# Antibody Fv designs against the chromosome partitioning protein ParB

Target, ParB from Alphaproteobacteria (possibly a single domain): MMNEVLVRLDEIYVPVKLRKTLDEAEIEKIAESVMAEEAQRPVQVRQGKGRYVLISGLNQLEAVRALGEDTIQALIVQARRT

Starting Fv, numbered sequentially along each chain: VH: QVQLVQSGAEVKKPGSSVKVSCKASGGFSEDDYISWVRQAPGQGLEWMGWIRLINDKTNYAQKFQGRVIITADESSNTAYMELNSLKSEDTAVYYCAKKDLYDPYTGLYDLFSGLDIWGQGTMVTVSS VL: DIVLTQTPLSLPVSLGDQASISCRSSQSLGYPRLNDNLHWYLQKPGQSPKLLIYKASNRESGVPDRFSGSGSGTDFTLKISRVEAEDLGVYFCSQNYFWSPMTFGAGTKLELK

Here is the predicted structure of the unmutated complex.
Amino acid sequence: MMNEVLVRLDEIYVPVKLRKTLDEAEIEKIAESVMAEEAQRPVQVRQGKGRYVLISGLNQLEAVRALGEDTIQALIVQARRT
Amino acid sequence: QVQLVQSGAEVKKPGSSVKVSCKASGGFSEDDYISWVRQAPGQGLEWMGWIRLINDKTNYAQKFQGRVIITADESSNTAYMELNSLKSEDTAVYYCAKKDLYDPYTGLYDLFSGLDIWGQGTMVTVSS
Amino acid sequence: DIVLTQTPLSLPVSLGDQASISCRSSQSLGYPRLNDNLHWYLQKPGQSPKLLIYKASNRESGVPDRFSGSGSGTDFTLKISRVEAEDLGVYFCSQNYFWSPMTFGAGTKLELK
């Protein structure tokens, strides 16, 4: 089973290299899906020093942030990748 | 703090085009959205569109779609708004504006928080 | 499109008065924090608009604490507890839906009696 948890948005660090993947149309589409209460894909994070680090799902994160939520569903990826 | 400095006033004939510049004295961030807002004499504010600098994507208000072109030149820290097929009702002060972003960690998180940096405005008068 | 209705359109005051300006949105956005994407600007004569309040109730840096914003859903209010001469001008509310077009109210002119 995957480790899906609610994570506070202010505990997630977004690496600079991911910021270029921002897609405004996709964010709006995801936000509409959230408002329609459709199933959402969790973002992927890893444990960093003091904060989680976003691995994937920037457009999902920003959609949830734009809707004013304080938390997001996340999968915590094991540190094996580093 | 970034300051937005716009080009000078222009007088144009109907049917012509105008291109207003907006230079960021402290430079633009790659993540910046630059909006253009106009105000006809004695009237309210009207959003025209934005450009996102990191990818040059634009979003135009429906009223201006097909007549407005918003661009940016990162090497000169300047954004531009061009309005074509001018009519007398296009007489207005044209502003560029942005949200002042950002802590690099929290990047995009306040994109929806109003426009806190405005240029001084450029008067465009359309008359024959 | 969201339509913002400001009332009153003109608000004559004496210095030192309390002032209250209303902004009503034509629709609720269905999420509380999207409704909070309502902002207030002051435009003094001959000047660019200046952001005063963002997200309904947050004062922009450097804005005096006599300004306060409140409201949610479709009804929003800007209050000035004690009007000073530097507060005179036209007040605009604005609201945006994500990156969709920003909408402005028609403005409320705060002016001396």

All structures and binding outcomes here came from computer prediction, and none was measured at the bench.

## The light-chain loops and the target's helices

Trial 1 made three swaps in the starting design, the first reference: H:D31->Q, L:Y31->M and L:F98->H (H: and L: mark the heavy and light chains; target residues have no prefix). H:D31 had formed a salt bridge with R19, L:Y31 had rested on M35 and L67, and L:F98 had covered E28, A31, M35, A66 and L67. With these swaps in place, predicted binding fell. The variant could not be placed reliably. Losing a charge pair and hydrophobic cover together may have been responsible.

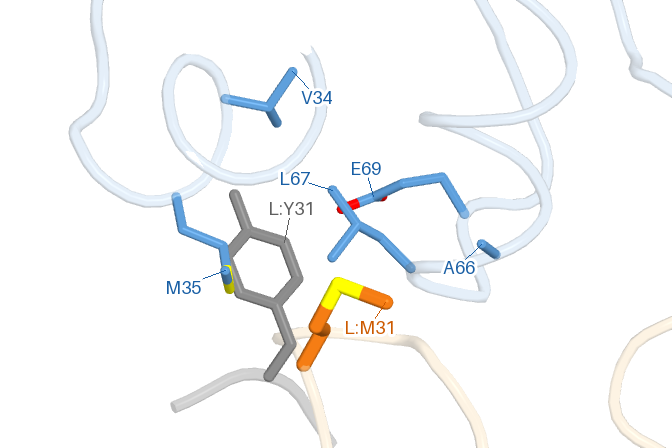
L:Y31->M laid onto the earlier pose near M35 and L67, with the old side chain gray, the new one orange and target residues blue. Throughout, dashed lines are the polar contacts of just the one model drawn; the text goes by what most predictions agree on, which may be fewer bonds.

Trial 2 combined H:T106->P with L:W99->F. The threonine had grazed R51, and the tryptophan had lain against E24 and I27. Predicted binding went up, and this variant became the reference. The pose shifted: L:F99 met E28, H:N55 hydrogen-bonded to the K20 backbone, and H:Y105 reached V14 and R19, while a few contacts elsewhere lapsed. H:P106 made no lasting contact. A stiffer CDR-H3 or a smaller ring may have let the Fv settle better.

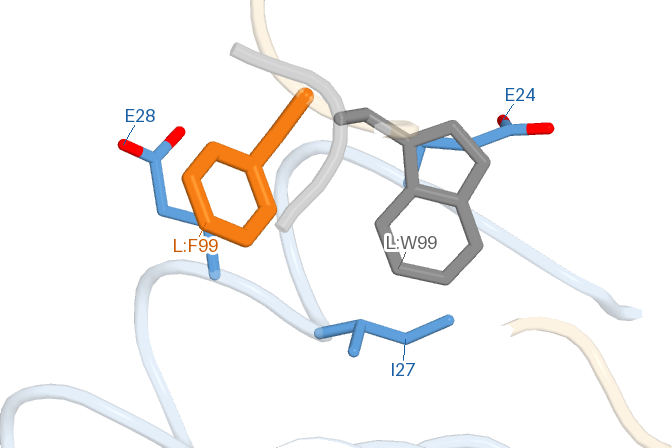
L:W99->F beside E24, I27 and E28.

Trial 3 tried L:Y31->M and L:L34->N. The tyrosine had spanned A31, M35, A66 and L67, and the leucine A66, L67 and G68. Built from the reference, the variant was predicted to be neither stronger nor weaker, and was not kept. L:M31 retained only L67 and L:N34 only G68. New contacts, including a backbone hydrogen bond between L:R33 and L67, may have compensated.

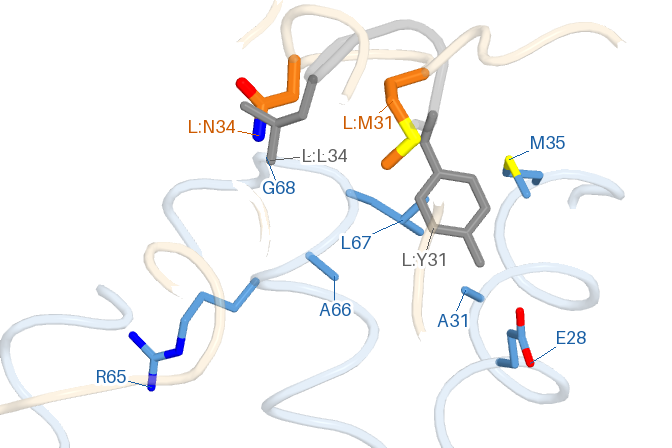
L:Y31->M and L:L34->N near M35, A66, L67 and G68.

## CDR-H2 and the stretch from R19 to E24

Trial 4 brought in H:W50->Y, H:R52->T and L:F99->H. H:W50 had leaned on E24 and L:F99 on E28. H:R52 had lain along L22, hydrogen-bonded to its backbone and formed a salt bridge with E24. Had these swaps been adopted, the target was expected to be held far more weakly. No dependable pose emerged. Threonine is short and uncharged, so it probably could not replace the arginine, though the ring changes may also have hurt.

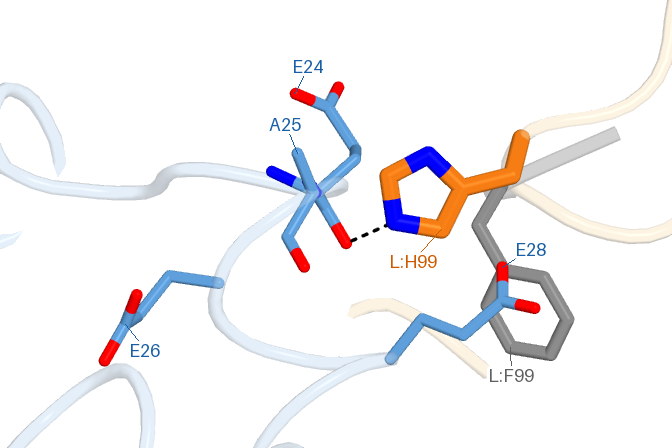
L:F99->H near E24 and E28.

Trial 5 paired H:R52->G, at the arginine holding L22 and E24, with L:L34->I, at the leucine against A66, L67 and G68. Against the target, the pair made for a much worse predicted binder. Its placement was again uncertain. Since L:34 had tolerated asparagine in trial 3, removal of the arginine side chain was the likelier cause.

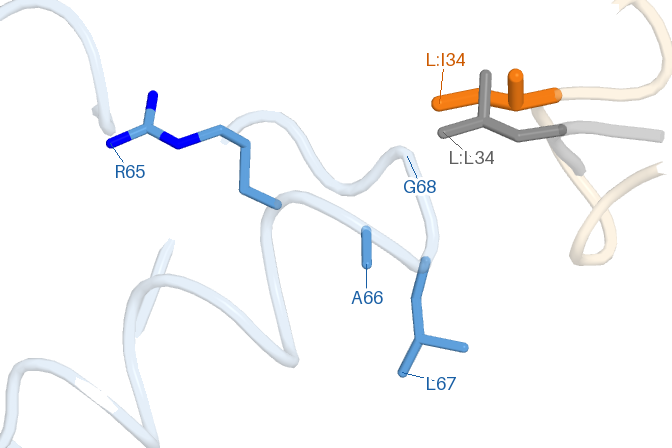
L:L34->I beside A66, L67 and G68.

Trial 6 introduced H:I54->V, H:Y105->S and L:R33->K. H:I54 had sat against R19 and K20, and L:R33 had paired with E69. H:Y105 had contacted V14, R19 and E62, with a hydrogen bond to E62. One would have expected this variant to bind much more weakly than the reference. The prediction settled on no trustworthy pose. The least conservative swap was the natural suspect, since serine keeps a hydroxyl but lacks tyrosine's reach and flat surface.

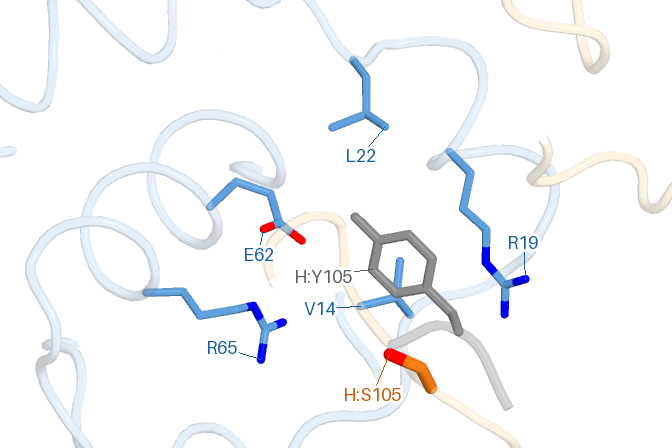
H:Y105->S laid onto the earlier pose, near V14, R19 and E62.

## The rim of the site and the light-chain loops

Trial 7 tested H:P104->E, L:P32->G and L:R33->K. H:P104 had made no consistent contact, L:P32 had touched M35, and L:R33 had formed its salt bridge with E69. With the three in place, predicted binding rose, and the variant became the reference. H:E104 gained a salt bridge with R51. L:K33 kept the one with E69, lay against G68 and made a backbone hydrogen bond to L67, while L:G32 only brushed M35 and L67. Elsewhere, H:L108 met L22 and H:E30 met V16. The added charge pair and a more pliable CDR-L1 could both have helped.

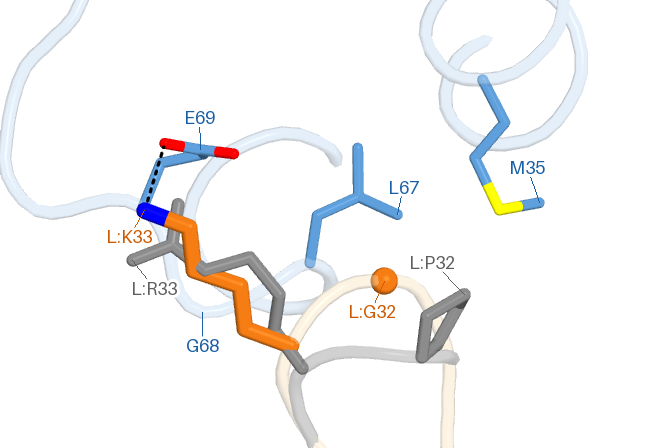
L:R33->K and L:P32->G near M35, L67, G68 and E69.

Trial 8 made H:E30->I, H:D103->G and L:L34->R. H:E30 had touched V16 and paired with R19, H:D103 had stayed clear of the target, and L:L34 had rested on A66, L67 and G68. Predicted binding went up, and these swaps were carried into the reference. H:I30 kept the V16 contact, and H:G103 remained uninvolved. L:R34 lay along L67 and G68 and hydrogen-bonded to the R65 backbone, while H:Y109 came against R65. Isoleucine suits a valine neighbor, and arginine can reach exposed carbonyls at a helix end, but neither swap was tested alone.

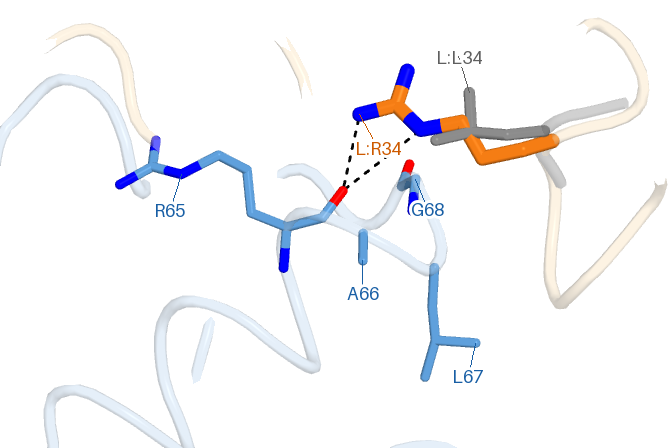
L:L34->R beside R65, L67 and G68.

Trial 9 combined L:G32->F with L:F98->D. The glycine had skimmed M35 and L67, and the phenylalanine had covered E28, A31 and A66. The resulting variant was by far the weaker predicted binder. L:F32 spread over A31, E32, M35 and L67, but L:D98 hardly reached E24 and E28, and several heavy-chain contacts disappeared. Putting an acid near two glutamates, while uncovering the alanines, probably outweighed anything the new ring offered.

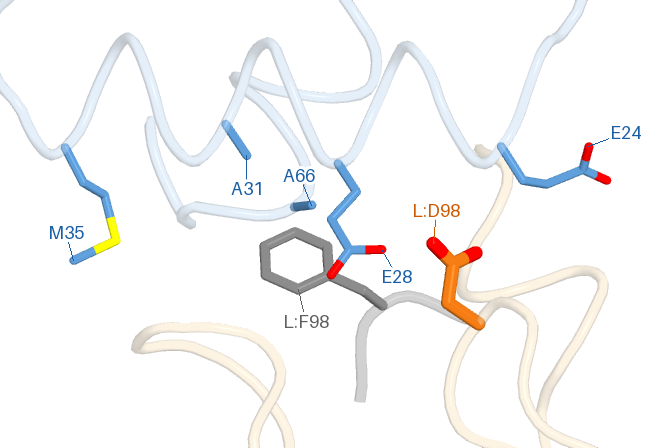
L:F98->D near E24, E28, A31 and A66.

## The heavy-chain loops around L22 and E62

Trial 10 tried H:I30->L, H:Y105->P and H:P106->I. H:I30 had contacted V16, H:Y105 had bridged V14, R19 and E62, and H:P106 had just reached R65. Adopting them would have loosened the predicted hold on the target greatly. H:L30 only grazed V16, and H:P105 and H:I106 only grazed R19. The H:E104 salt bridge and the H:Y109 contact also went, suggesting that removing the ring and moving the proline had disturbed much of CDR-H3.

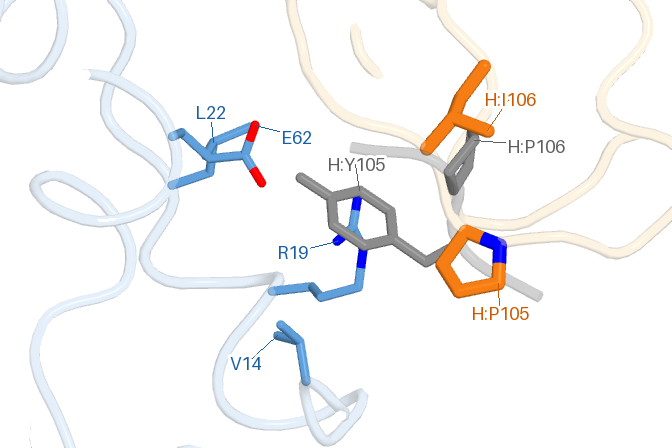
H:Y105->P and H:P106->I near V14, R19 and E62.

Trial 11 introduced H:L108->D, H:Y109->M and L:F99->S. H:L108 had nestled against L22 and E62, with a backbone hydrogen bond to E62. H:Y109 had lain on R65 and L:F99 on E24. These swaps made for a far worse predicted binder. H:D108 lost hold of the target, and H:M109 made only glancing contact. L:S99 hydrogen-bonded to E28, but the pose shifted and H:R52 lost its L22 hydrogen bond and E24 salt bridge. Aspartate was probably a poor match for hydrophobic L22 and acidic E62.

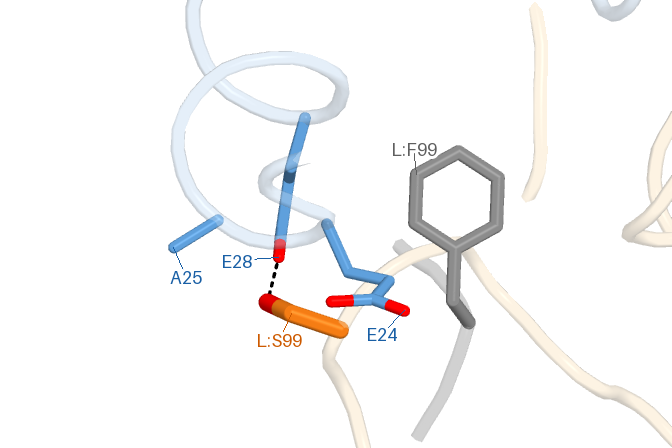
L:F99->S near E24, A25 and E28, with the old binder laid onto the new pose.

Trial 12 made H:R52->H, H:K57->V and H:Y105->L. H:R52 had held L22 and E24, H:K57 had formed salt bridges with D23 and E24, and H:Y105 had contacted V14, R19 and E62. One would have expected much weaker binding from this variant than from the reference. H:H52 managed a hydrogen bond to E24, H:V57 scarcely met it, and H:L105 had no stable contact. The acidic patch had lost its charged partners, and leucine apparently could not stand in for tyrosine.

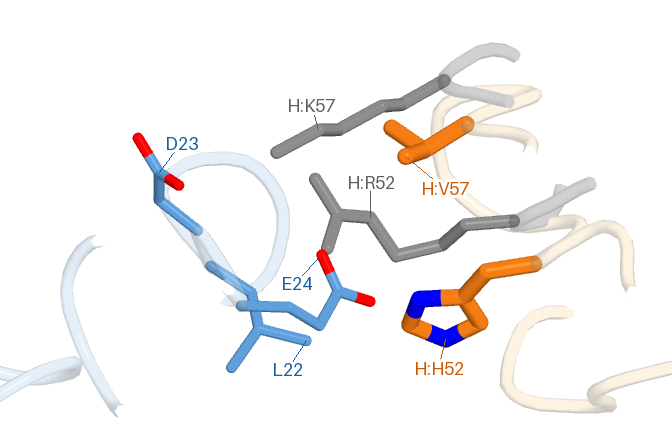
H:R52->H and H:K57->V beside L22, D23 and E24.

Trial 13 paired H:L108->I, at the leucine against L22 and E62, with L:M102->R, at a position off the target. With both in place, predicted binding fell. H:I108 kept the leucine's contacts and backbone hydrogen bond, and L:R102 stayed away from the target. H:Y109 came off R65, but the contacts otherwise did little to explain the drop.

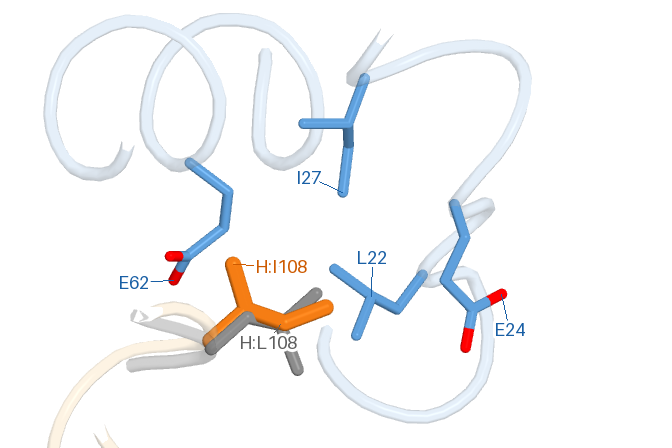
H:L108->I near L22 and E62.

Trial 14 repeated H:L108->I, this time with H:F112->Q, whose phenylalanine had no regular target contact. Predicted binding went down. H:I108 kept its backbone bond to E62 but lay against L22, E24 and I27, and H:Q112 brushed E24. H:Y109 again left R65, hinting that isoleucine, which branches close to the backbone, had nudged the loop.

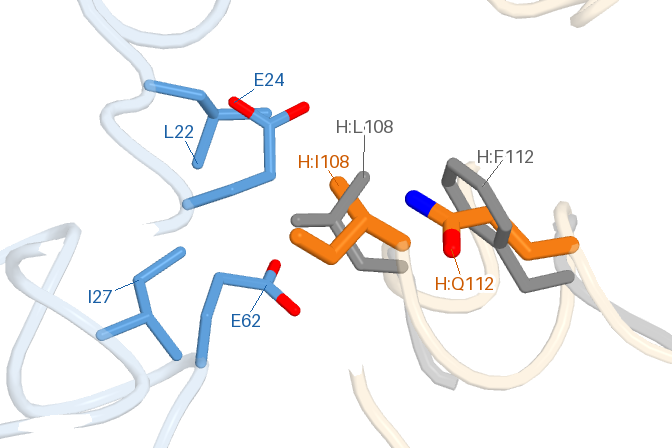
H:L108->I and H:F112->Q near L22, E24, I27 and E62.

Trial 15 joined H:L108->I to H:Y109->F, removing the hydroxyl from the ring that had rested on R65. This variant was the weaker predicted binder next to the reference. H:I108 touched L22, E24, I27 and E62, H:F109 moved to A66, and H:I30 lost V16. Each isoleucine variant had fallen short and lost the contact between H:109 and R65. That pointed to a preference for leucine, although the swap was never made alone.

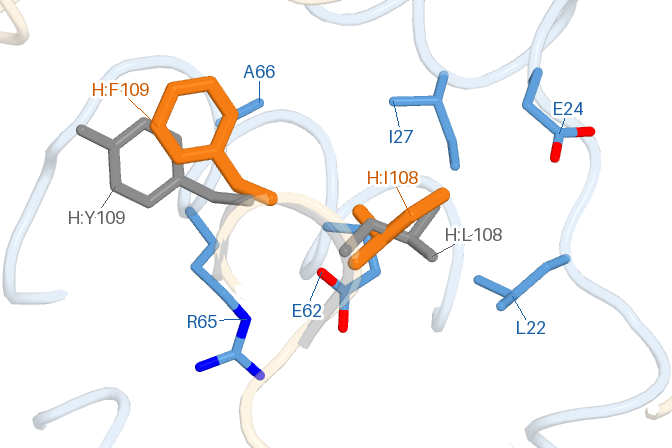
H:L108->I and H:Y109->F near L22, E62, R65 and A66.

## CDR-L1 and the turn after L67

Trial 16 tested L:Y31->N, L:G32->S and L:R34->G. L:Y31 had covered M35 and L67, which L:G32 had touched lightly. L:R34 had bonded to the R65 backbone and lain along L67 and G68. Had these been adopted, the predicted grip would have been far weaker. L:N31 kept only L67, and L:G34 lost contact. L:S32 hydrogen-bonded to the L67 backbone, but L:K33 no longer did. Trial 3 had tolerated milder changes at L:31 and L:34, so this set may have stripped away too much surface.

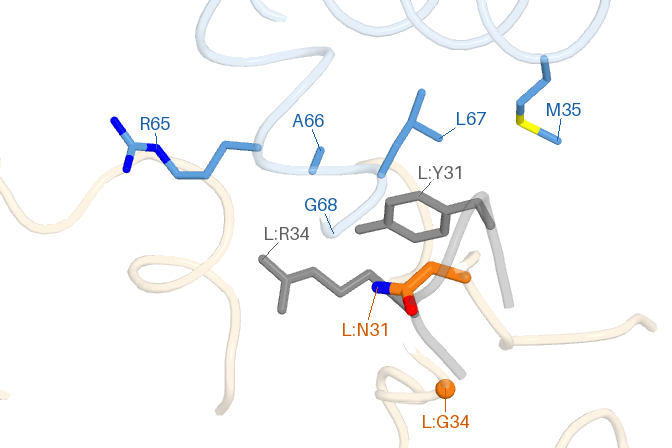
L:Y31->N and L:R34->G near M35, R65, L67 and G68.

Trial 17 combined H:Y105->S, L:K33->R and L:F98->I. H:Y105 had contacted V14, R19 and E62, and L:F98 had covered E28, A31 and A66. L:K33 had lain over G68, bonded to the L67 backbone and paired with E69. Together, the swaps made for a much worse predicted binder. The pose shifted, H:S105 lost contact, and L:I98 touched only E24. L:R33 kept the salt bridge but not the backbone bond. Losing both aromatic rings probably mattered more than exchanging one basic residue for another.

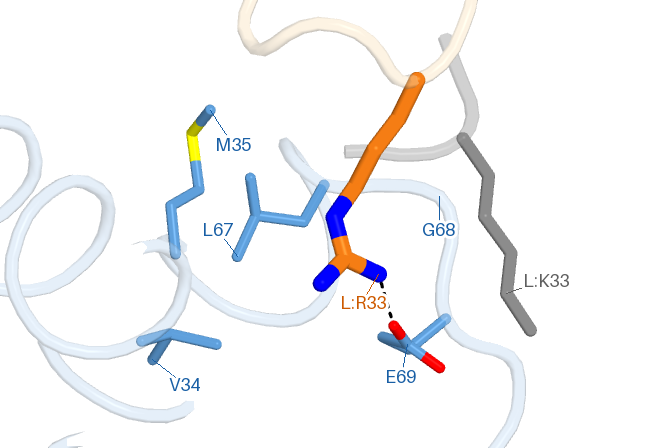
L:K33->R beside L67, G68 and E69.

## The whole interface

The best design was the trial 8 variant, predicted with a confident interface to bind far better than the start. It carried H:E30->I, H:D103->G, H:P104->E, H:T106->P, L:P32->G, L:R33->K, L:L34->R and L:W99->F.

Final sequence: VH: QVQLVQSGAEVKKPGSSVKVSCKASGGFSIDDYISWVRQAPGQGLEWMGWIRLINDKTNYAQKFQGRVIITADESSNTAYMELNSLKSEDTAVYYCAKKDLYGEYPGLYDLFSGLDIWGQGTMVTVSS VL: DIVLTQTPLSLPVSLGDQASISCRSSQSLGYGKRNDNLHWYLQKPGQSPKLLIYKASNRESGVPDRFSGSGSGTDFTLKISRVEAEDLGVYFCSQNYFFSPMTFGAGTKLELK

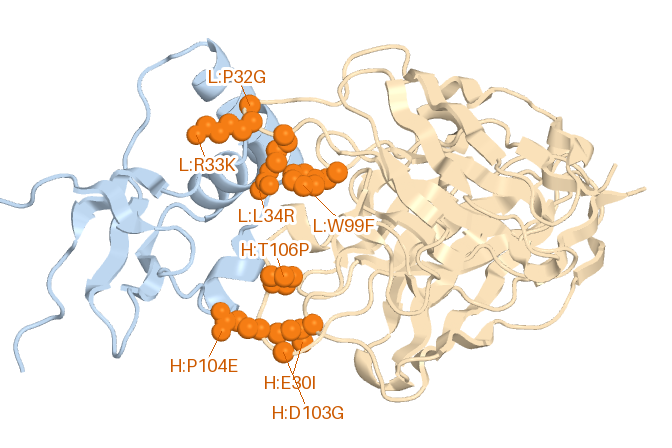
The final complex, with the target pale blue, the binder pale orange and side chains that differ from the start as orange spheres.

Because swaps always came in groups, the preference at any one position remained an inference. At the core, the predictions favored arginine at H:52 for L22 and E24, tyrosine at H:105 across V14, R19 and E62, leucine at H:108 against L22 and E62, and phenylalanine at L:98 over A31 and A66. Every variant that replaced one of these was predicted to bind worse.

Around that core, the favored design matched the target's charges: H:K57 faced D23 and E24, L:K33 faced E69, H:D31 faced R19, and H:E104 faced R51. It also set H:I30 against V16, H:Y109 against R65 and L:Y31 over M35 and L67, with L:R34 reaching the R65 backbone.

The predictions argued against acids at H:108 or L:98, beside the target's glutamates, and against shortening H:R52 or removing the H:Y105 ring. Even isoleucine at H:108 was disfavored. CDR-L1 allowed more variation, but the predictions favored keeping enough side-chain bulk there to cover L67 and G68.